Designing a minibinder against a Bacteroidota methyltransferase type 12 domain-containing protein

Target sequence: METIDTIKLLGQVPNQAPQVWADIGAGTGVFTVALQMLLAPQSTVWAVDKNPHVLWSLPKQNEVNISVEEGNFERAMDLPLFDGIVMANALHYATDPAVVLQNVLQHLKPSGTFILIEYDTSIPNPPWVPYPVSLAHFQKLASQLGLNSPKELHRVSSQYGQNSIYSVSCQSLQKS

Starting binder, 70 residues: MRRRGRRYTEAEADALIERLGQWNKQGYPPPTIEDFRIGSMDDLIEAGARWDPELAEELKDMAEALRREQ

The site consists mostly of target loops, including a stretch rich in prolines and aromatic rings from N125 to Y131. The binder meets this stretch with helix 1, the following loop and helix 3, which also reaches target D49, K50, H53 and Y93. All structures are computed, and each change in binding reflects how a prediction model rates the variant's interface, not a measurement. Each trial edits the reference, meaning the best binder so far, and is compared with it.

1. What does D43R do in helix 3? Predicted affinity falls sharply. Binder D43 lies against target Y93, near the like charge of target D49. Arginine keeps the Y93 contact, forms a salt bridge with D49 and reaches target F73, while binder I38 meets target T28. However, binder L20 loses target P127, binder Q26 loses target I123, and binder W23 loses its backbone hydrogen bond with target N125. These distant losses may outweigh the improved charge pairing.

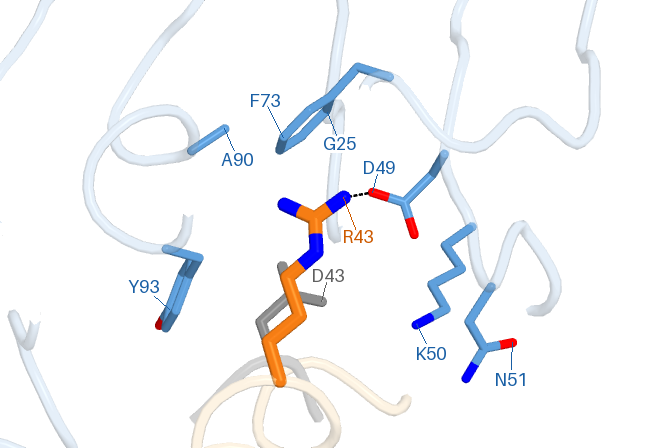
D43R is shown near target D49, F73 and Y93, with the old side chain gray, the new one orange and target residues blue. Throughout, dashed lines are the polar contacts of just the one model drawn; the description keeps to bonds found in a majority of the models.

2. How does L20F fare in helix 1? It scores far below the reference. The leucine rests against target P127 and W128, and with phenylalanine the binder cannot be placed reliably. Both side chains are hydrophobic, so shape may be what matters here.

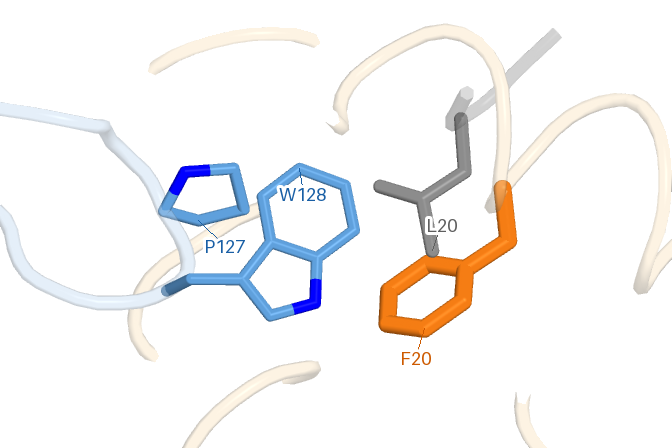
L20F is shown beside target P127 and W128.

3. What follows from D43L/R50K, both in helix 3? The predicted effect is negative. Leucine removes the charge near target D49 and still touches target Y93, while lysine keeps the arginine's hydrogen bond to target Y131. Binder I38 also gains contact with target T28. These contacts do not explain the decline, and neither edit is isolated.

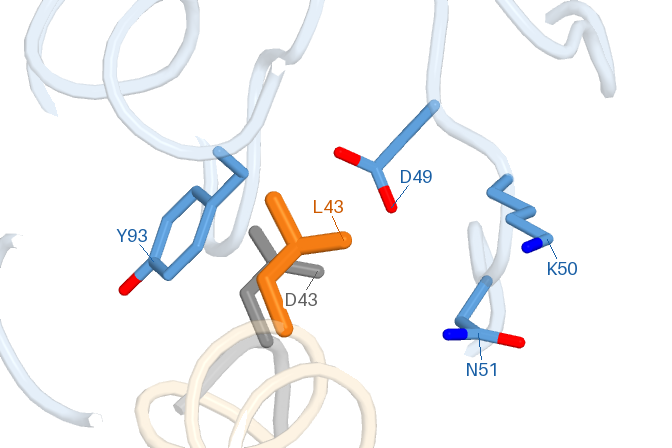
D43L is shown among target D49, K50, N51 and Y93.

4. How does the design respond to L20E/P29E? Predicted affinity falls steeply, and no dependable bound arrangement emerges. Binder L20 covers target P127 and W128, whereas P29, in the binder's loop, only grazes W128. Burying a charge against those rings is probably costly, though losing the rigid proline may also contribute.

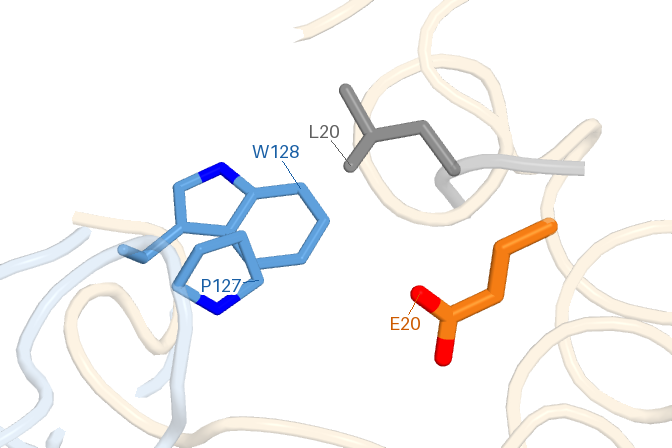
L20E is overlaid on the reference pose beside target P127 and W128.

5. What happens with the loop edits G27V/Y28W? The variant scores far below the reference, with its placement uncertain. Binder Y28 ordinarily nestles among target Y119, N125, W128 and V129, and binder G27 skims target N125 and Y160. Tryptophan may not fit the tyrosine's space, or valine may prevent a backbone turn that glycine allows.

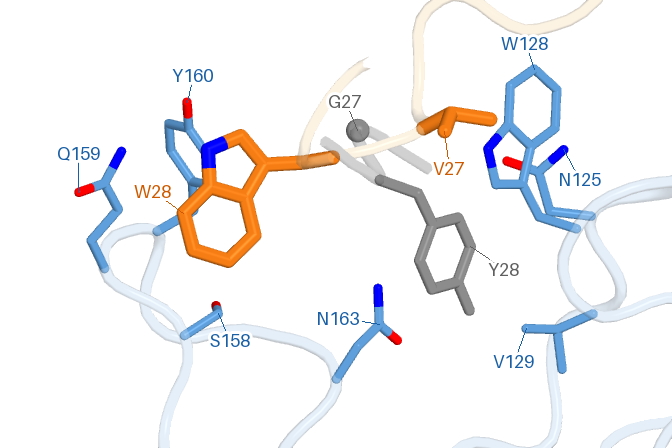
G27V/Y28W is overlaid on the reference pose near target N125, W128, V129 and Y160.

6. What is the effect of K25T/P29F in the same loop? The predicted effect is strongly negative. Binder K25 has a backbone hydrogen bond with target N125, and binder P29 lightly touches target W128. The variant has no reliable pose. A branched threonine or the loss of proline could each reshape the loop.

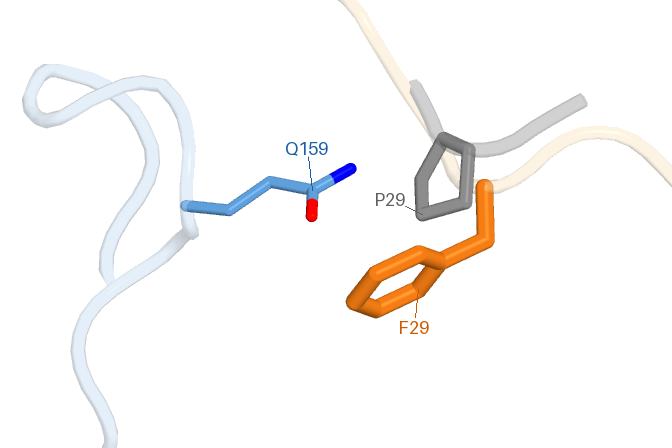
P29F is shown with target Q159.

7. Where does G39T, just before helix 3, leave the design? It scores far below the reference. The glycine only brushes target T28, yet with threonine the model finds no convincing complex. The position may need glycine's small size or its backbone freedom.

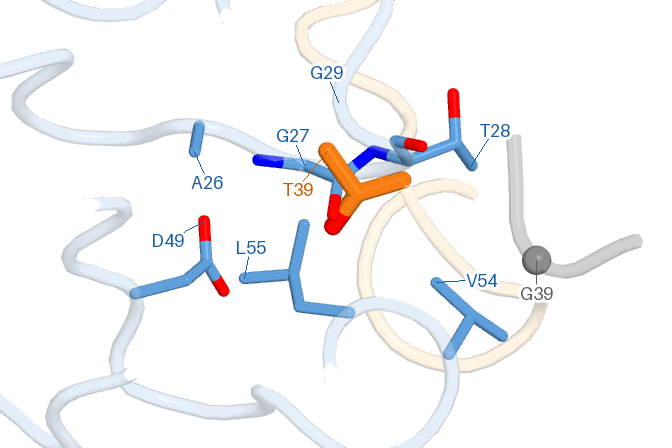
G39T is overlaid on the reference pose near target T28, D49 and V54.

8. How does L20V compare? Predicted affinity falls a long way, and the binder's position becomes uncertain. Valine is shorter than leucine and branches closer to the backbone, so it may fail to reach target P127 and W128. Together with L20F, this suggests that hydrophobic character alone is insufficient.

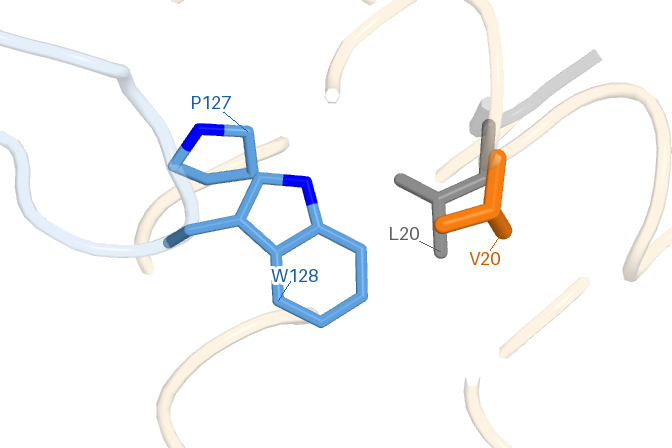
L20V is shown beside target P127 and W128.

9. What does S40L do at the start of helix 3? The predicted effect is large and negative. Serine makes only glancing contact with target T28, and the leucine variant yields no trustworthy pose. A small polar residue may suit this spot because it takes little room or helps cap the helix.

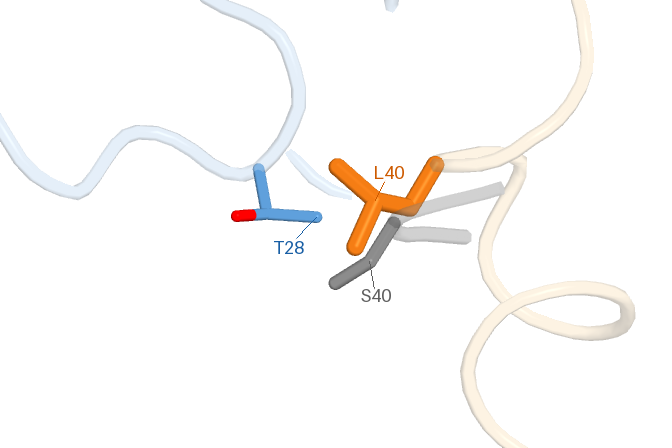
S40L is shown next to target T28.

10. How does Y28L/E46D fare? It scores far below the reference. Of the tyrosine's target partners, leucine keeps W128 but gives up Y119, N125 and V129. Aspartate preserves the salt bridge to target K50 and adds a hydrogen bond to target N51, which binder D42 now touches too. Target N125 gains a hydrogen bond with binder N24 but loses its bond with binder W23. Reduced aromatic packing is a plausible cause, although the edits are not separated.

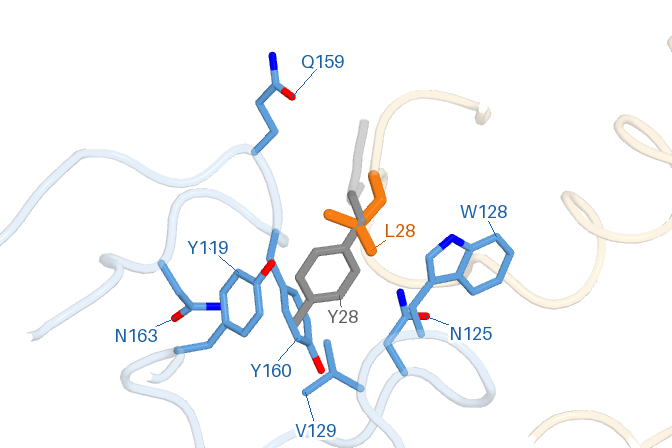
Y28L is shown among target Y119, N125, W128 and V129.

11. What comes of L20Y/G21V in helix 1? Predicted affinity falls sharply, leaving no credible pose to inspect. In the reference, binder L20 lies on target P127 and W128, with binder G21 just reaching W128. Enlarging both may crowd that surface, but their shares of the loss are unknown.

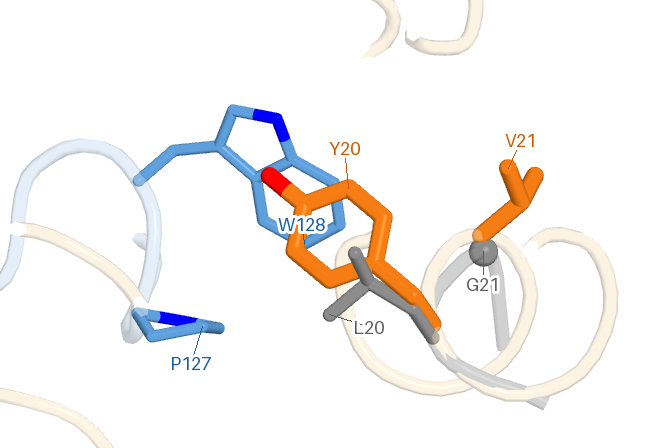
L20Y/G21V is overlaid on the reference pose beside target P127 and W128.

12. What does W23Y do at the end of helix 1? Predicted affinity rises, and this variant becomes the reference. Tyrosine keeps the backbone hydrogen bond that tryptophan makes with target N125, so the contacts do not explain the gain. Its ring may simply fit better beside the target loop. W23Y is carried forward.

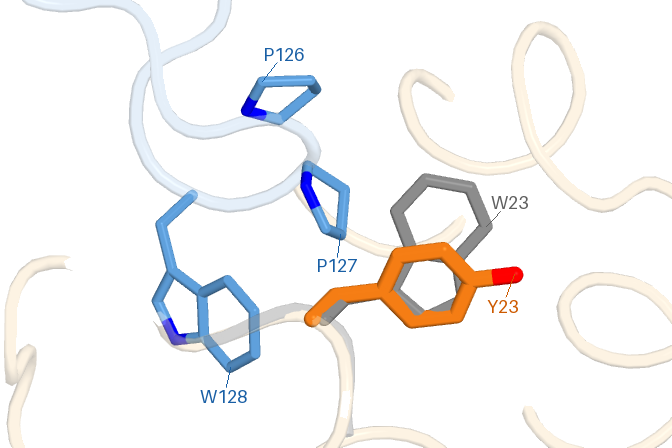
W23Y is shown near target P126, P127 and W128.

13. How does P30D/D43R compare with the new reference? It scores about level, and neither edit is kept. Binder P30 grazes target Y160, whereas aspartate there finds no steady partner. Arginine replaces the like-charge pairing with a salt bridge to target D49 and stays against target Y93, while binder Y23 gains contact with target P127. The losses of trial 1 do not recur, suggesting that the effect of D43R depends on the surrounding sequence.

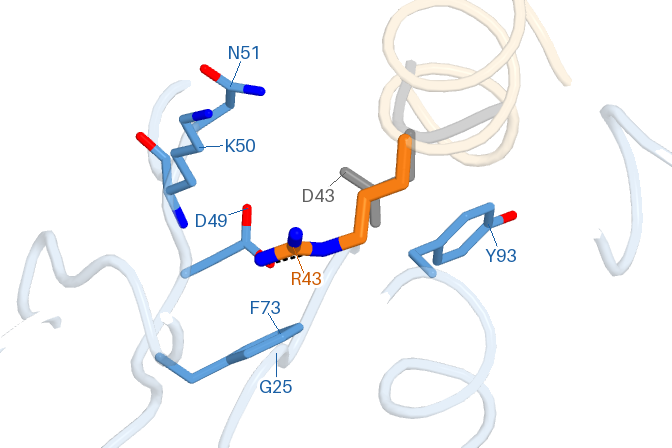
D43R is shown with target D49, K50, F73 and Y93.

14. What results from Y23H/P29V? The predicted effect is strongly negative. Histidine touches target P127 but lacks the tyrosine's backbone hydrogen bond with target N125. Valine lies against target Y160, as the proline does in this reference. Either the missing bond or a looser binder loop could be responsible.

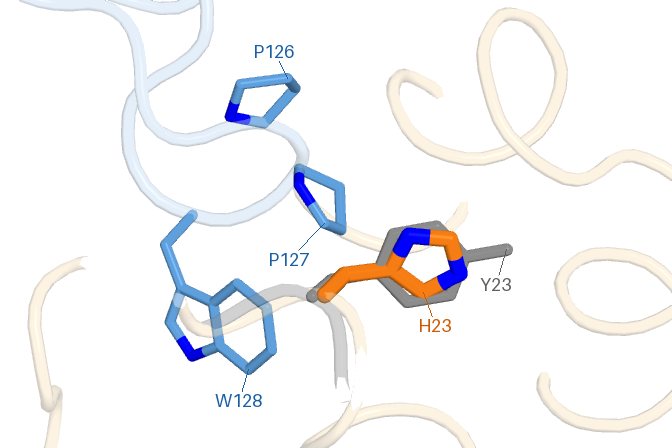
Y23H is shown near target P126, P127 and W128.

15. How does helix 3 respond to E46Q/A47P? The variant scores far below the reference and cannot be positioned with confidence. Binder E46 normally forms a salt bridge with target K50, and binder A47 sits against target Y93. Glutamine removes the charge and proline tends to break helices, so either could do the damage.

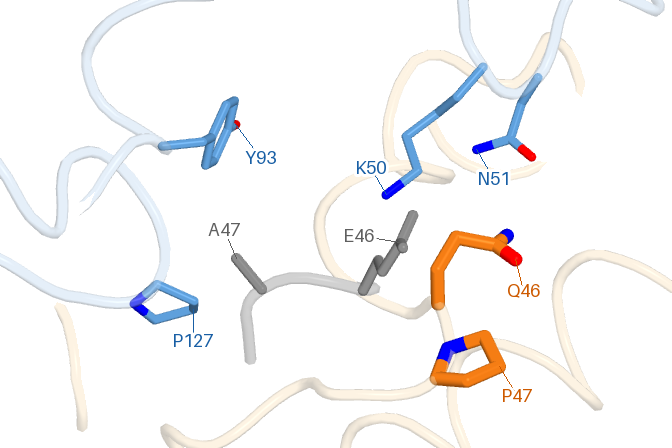
E46Q/A47P is overlaid on the reference pose near target K50, N51, Y93 and P127.

16. What does G48L do in helix 3? Predicted affinity falls. Leucine settles against target P127, which glycine hardly reaches. However, binder Y23 and Q26 lose their backbone hydrogen bonds with target N125, and Q26 leaves target I123 and bonds to target N163. The added bulk seems, in this sequence, to disturb the neighbouring part of the interface.

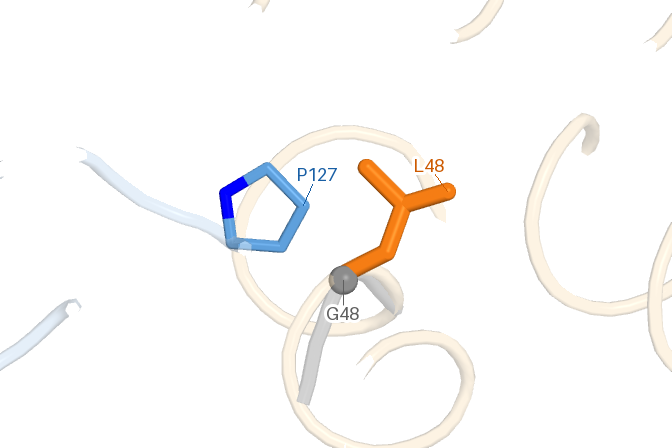
G48L is shown beside target P127.

17. What is the effect of Q26K in the binder's loop? It scores far below the reference. Lysine retains both the packing and the backbone hydrogen bond with target N125, but loses target I123. Elsewhere, binder I38 gains contact with target T28, and binder R67 with target H53. A neutral amide may suit the nonpolar I123 better than a charged side chain does.

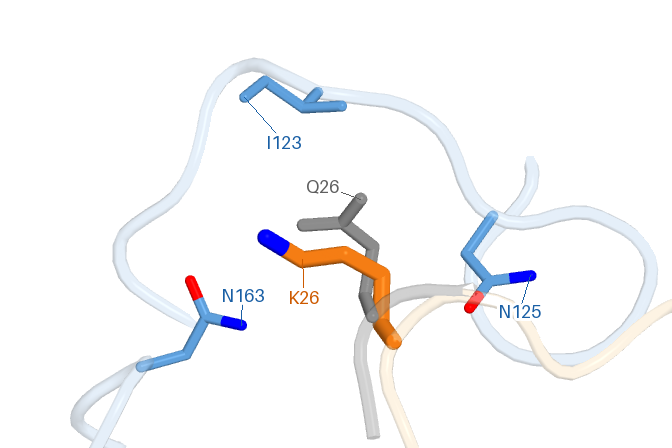
Q26K is shown with target I123, N125 and N163.

18. What happens with D43R/G48L? The predicted effect is positive, and both edits join the reference. Arginine turns the like-charge pairing with target D49 into a salt bridge while keeping target Y93. Leucine fills out glycine's faint contact with target P127, which binder Y23 now touches too. The target N125 and I123 contacts lost with G48L alone survive. Since only D43R distinguishes this variant from trial 16, arginine may seat helix 3 in a way that accommodates the leucine.

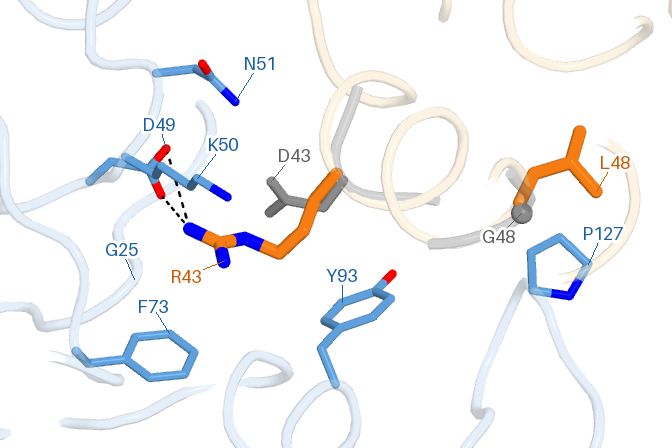
D43R/G48L is shown with target D49, F73, Y93 and P127.

The best design is W23Y/D43R/G48L, which scores far above the start and has a confidently predicted interface.

Final sequence: MRRRGRRYTEAEADALIERLGQYNKQGYPPPTIEDFRIGSMDRLIEALARWDPELAEELKDMAEALRREQ

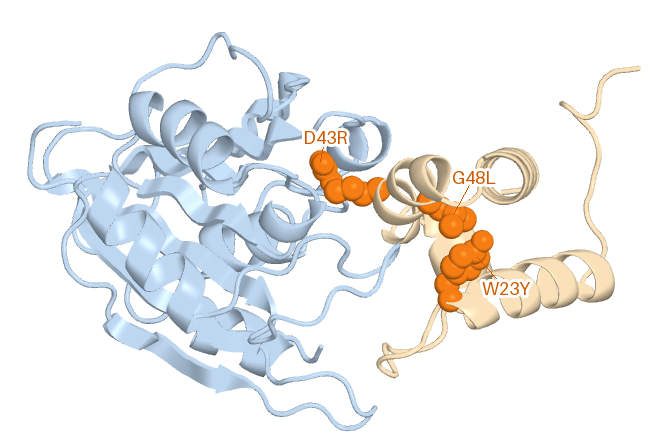
The whole final complex is shown with the target pale blue, the binder pale orange and the side chains of W23Y/D43R/G48L as orange spheres.

The predictions favor a binder that fits closely around the target loop from N125 to Y131. Binder L20 and L44 supply aliphatic side chains for target P127 and W128. Binder Y28 sets an aromatic ring among target Y119, N125, W128 and V129, and binder W51 covers target P126, P130 and Y131. Backbone hydrogen bonds link binder positions 23, 25 and 26 to target N125, with tyrosine preferred at 23 and glutamine, which also reaches target I123, at 26.

Along helix 3, the favored design pairs acidic E46 with target K50, sets small A47 against target Y93, and offers hydrogen bonds from D42 to target H53 and from R50 to target Y131. Arginine at 43, facing target D49, and leucine at 48, facing target P127, are favored together alongside binder Y23, although each scores below its reference as a single edit.

The predictions argue against replacing binder L20, putting lysine at 26, or enlarging G39 or S40. Paired edits also counsel caution with binder Y28 and P29 and with proline inside helix 3. Above all, they favor adding new contacts only while those around target I123 and N125 stay intact.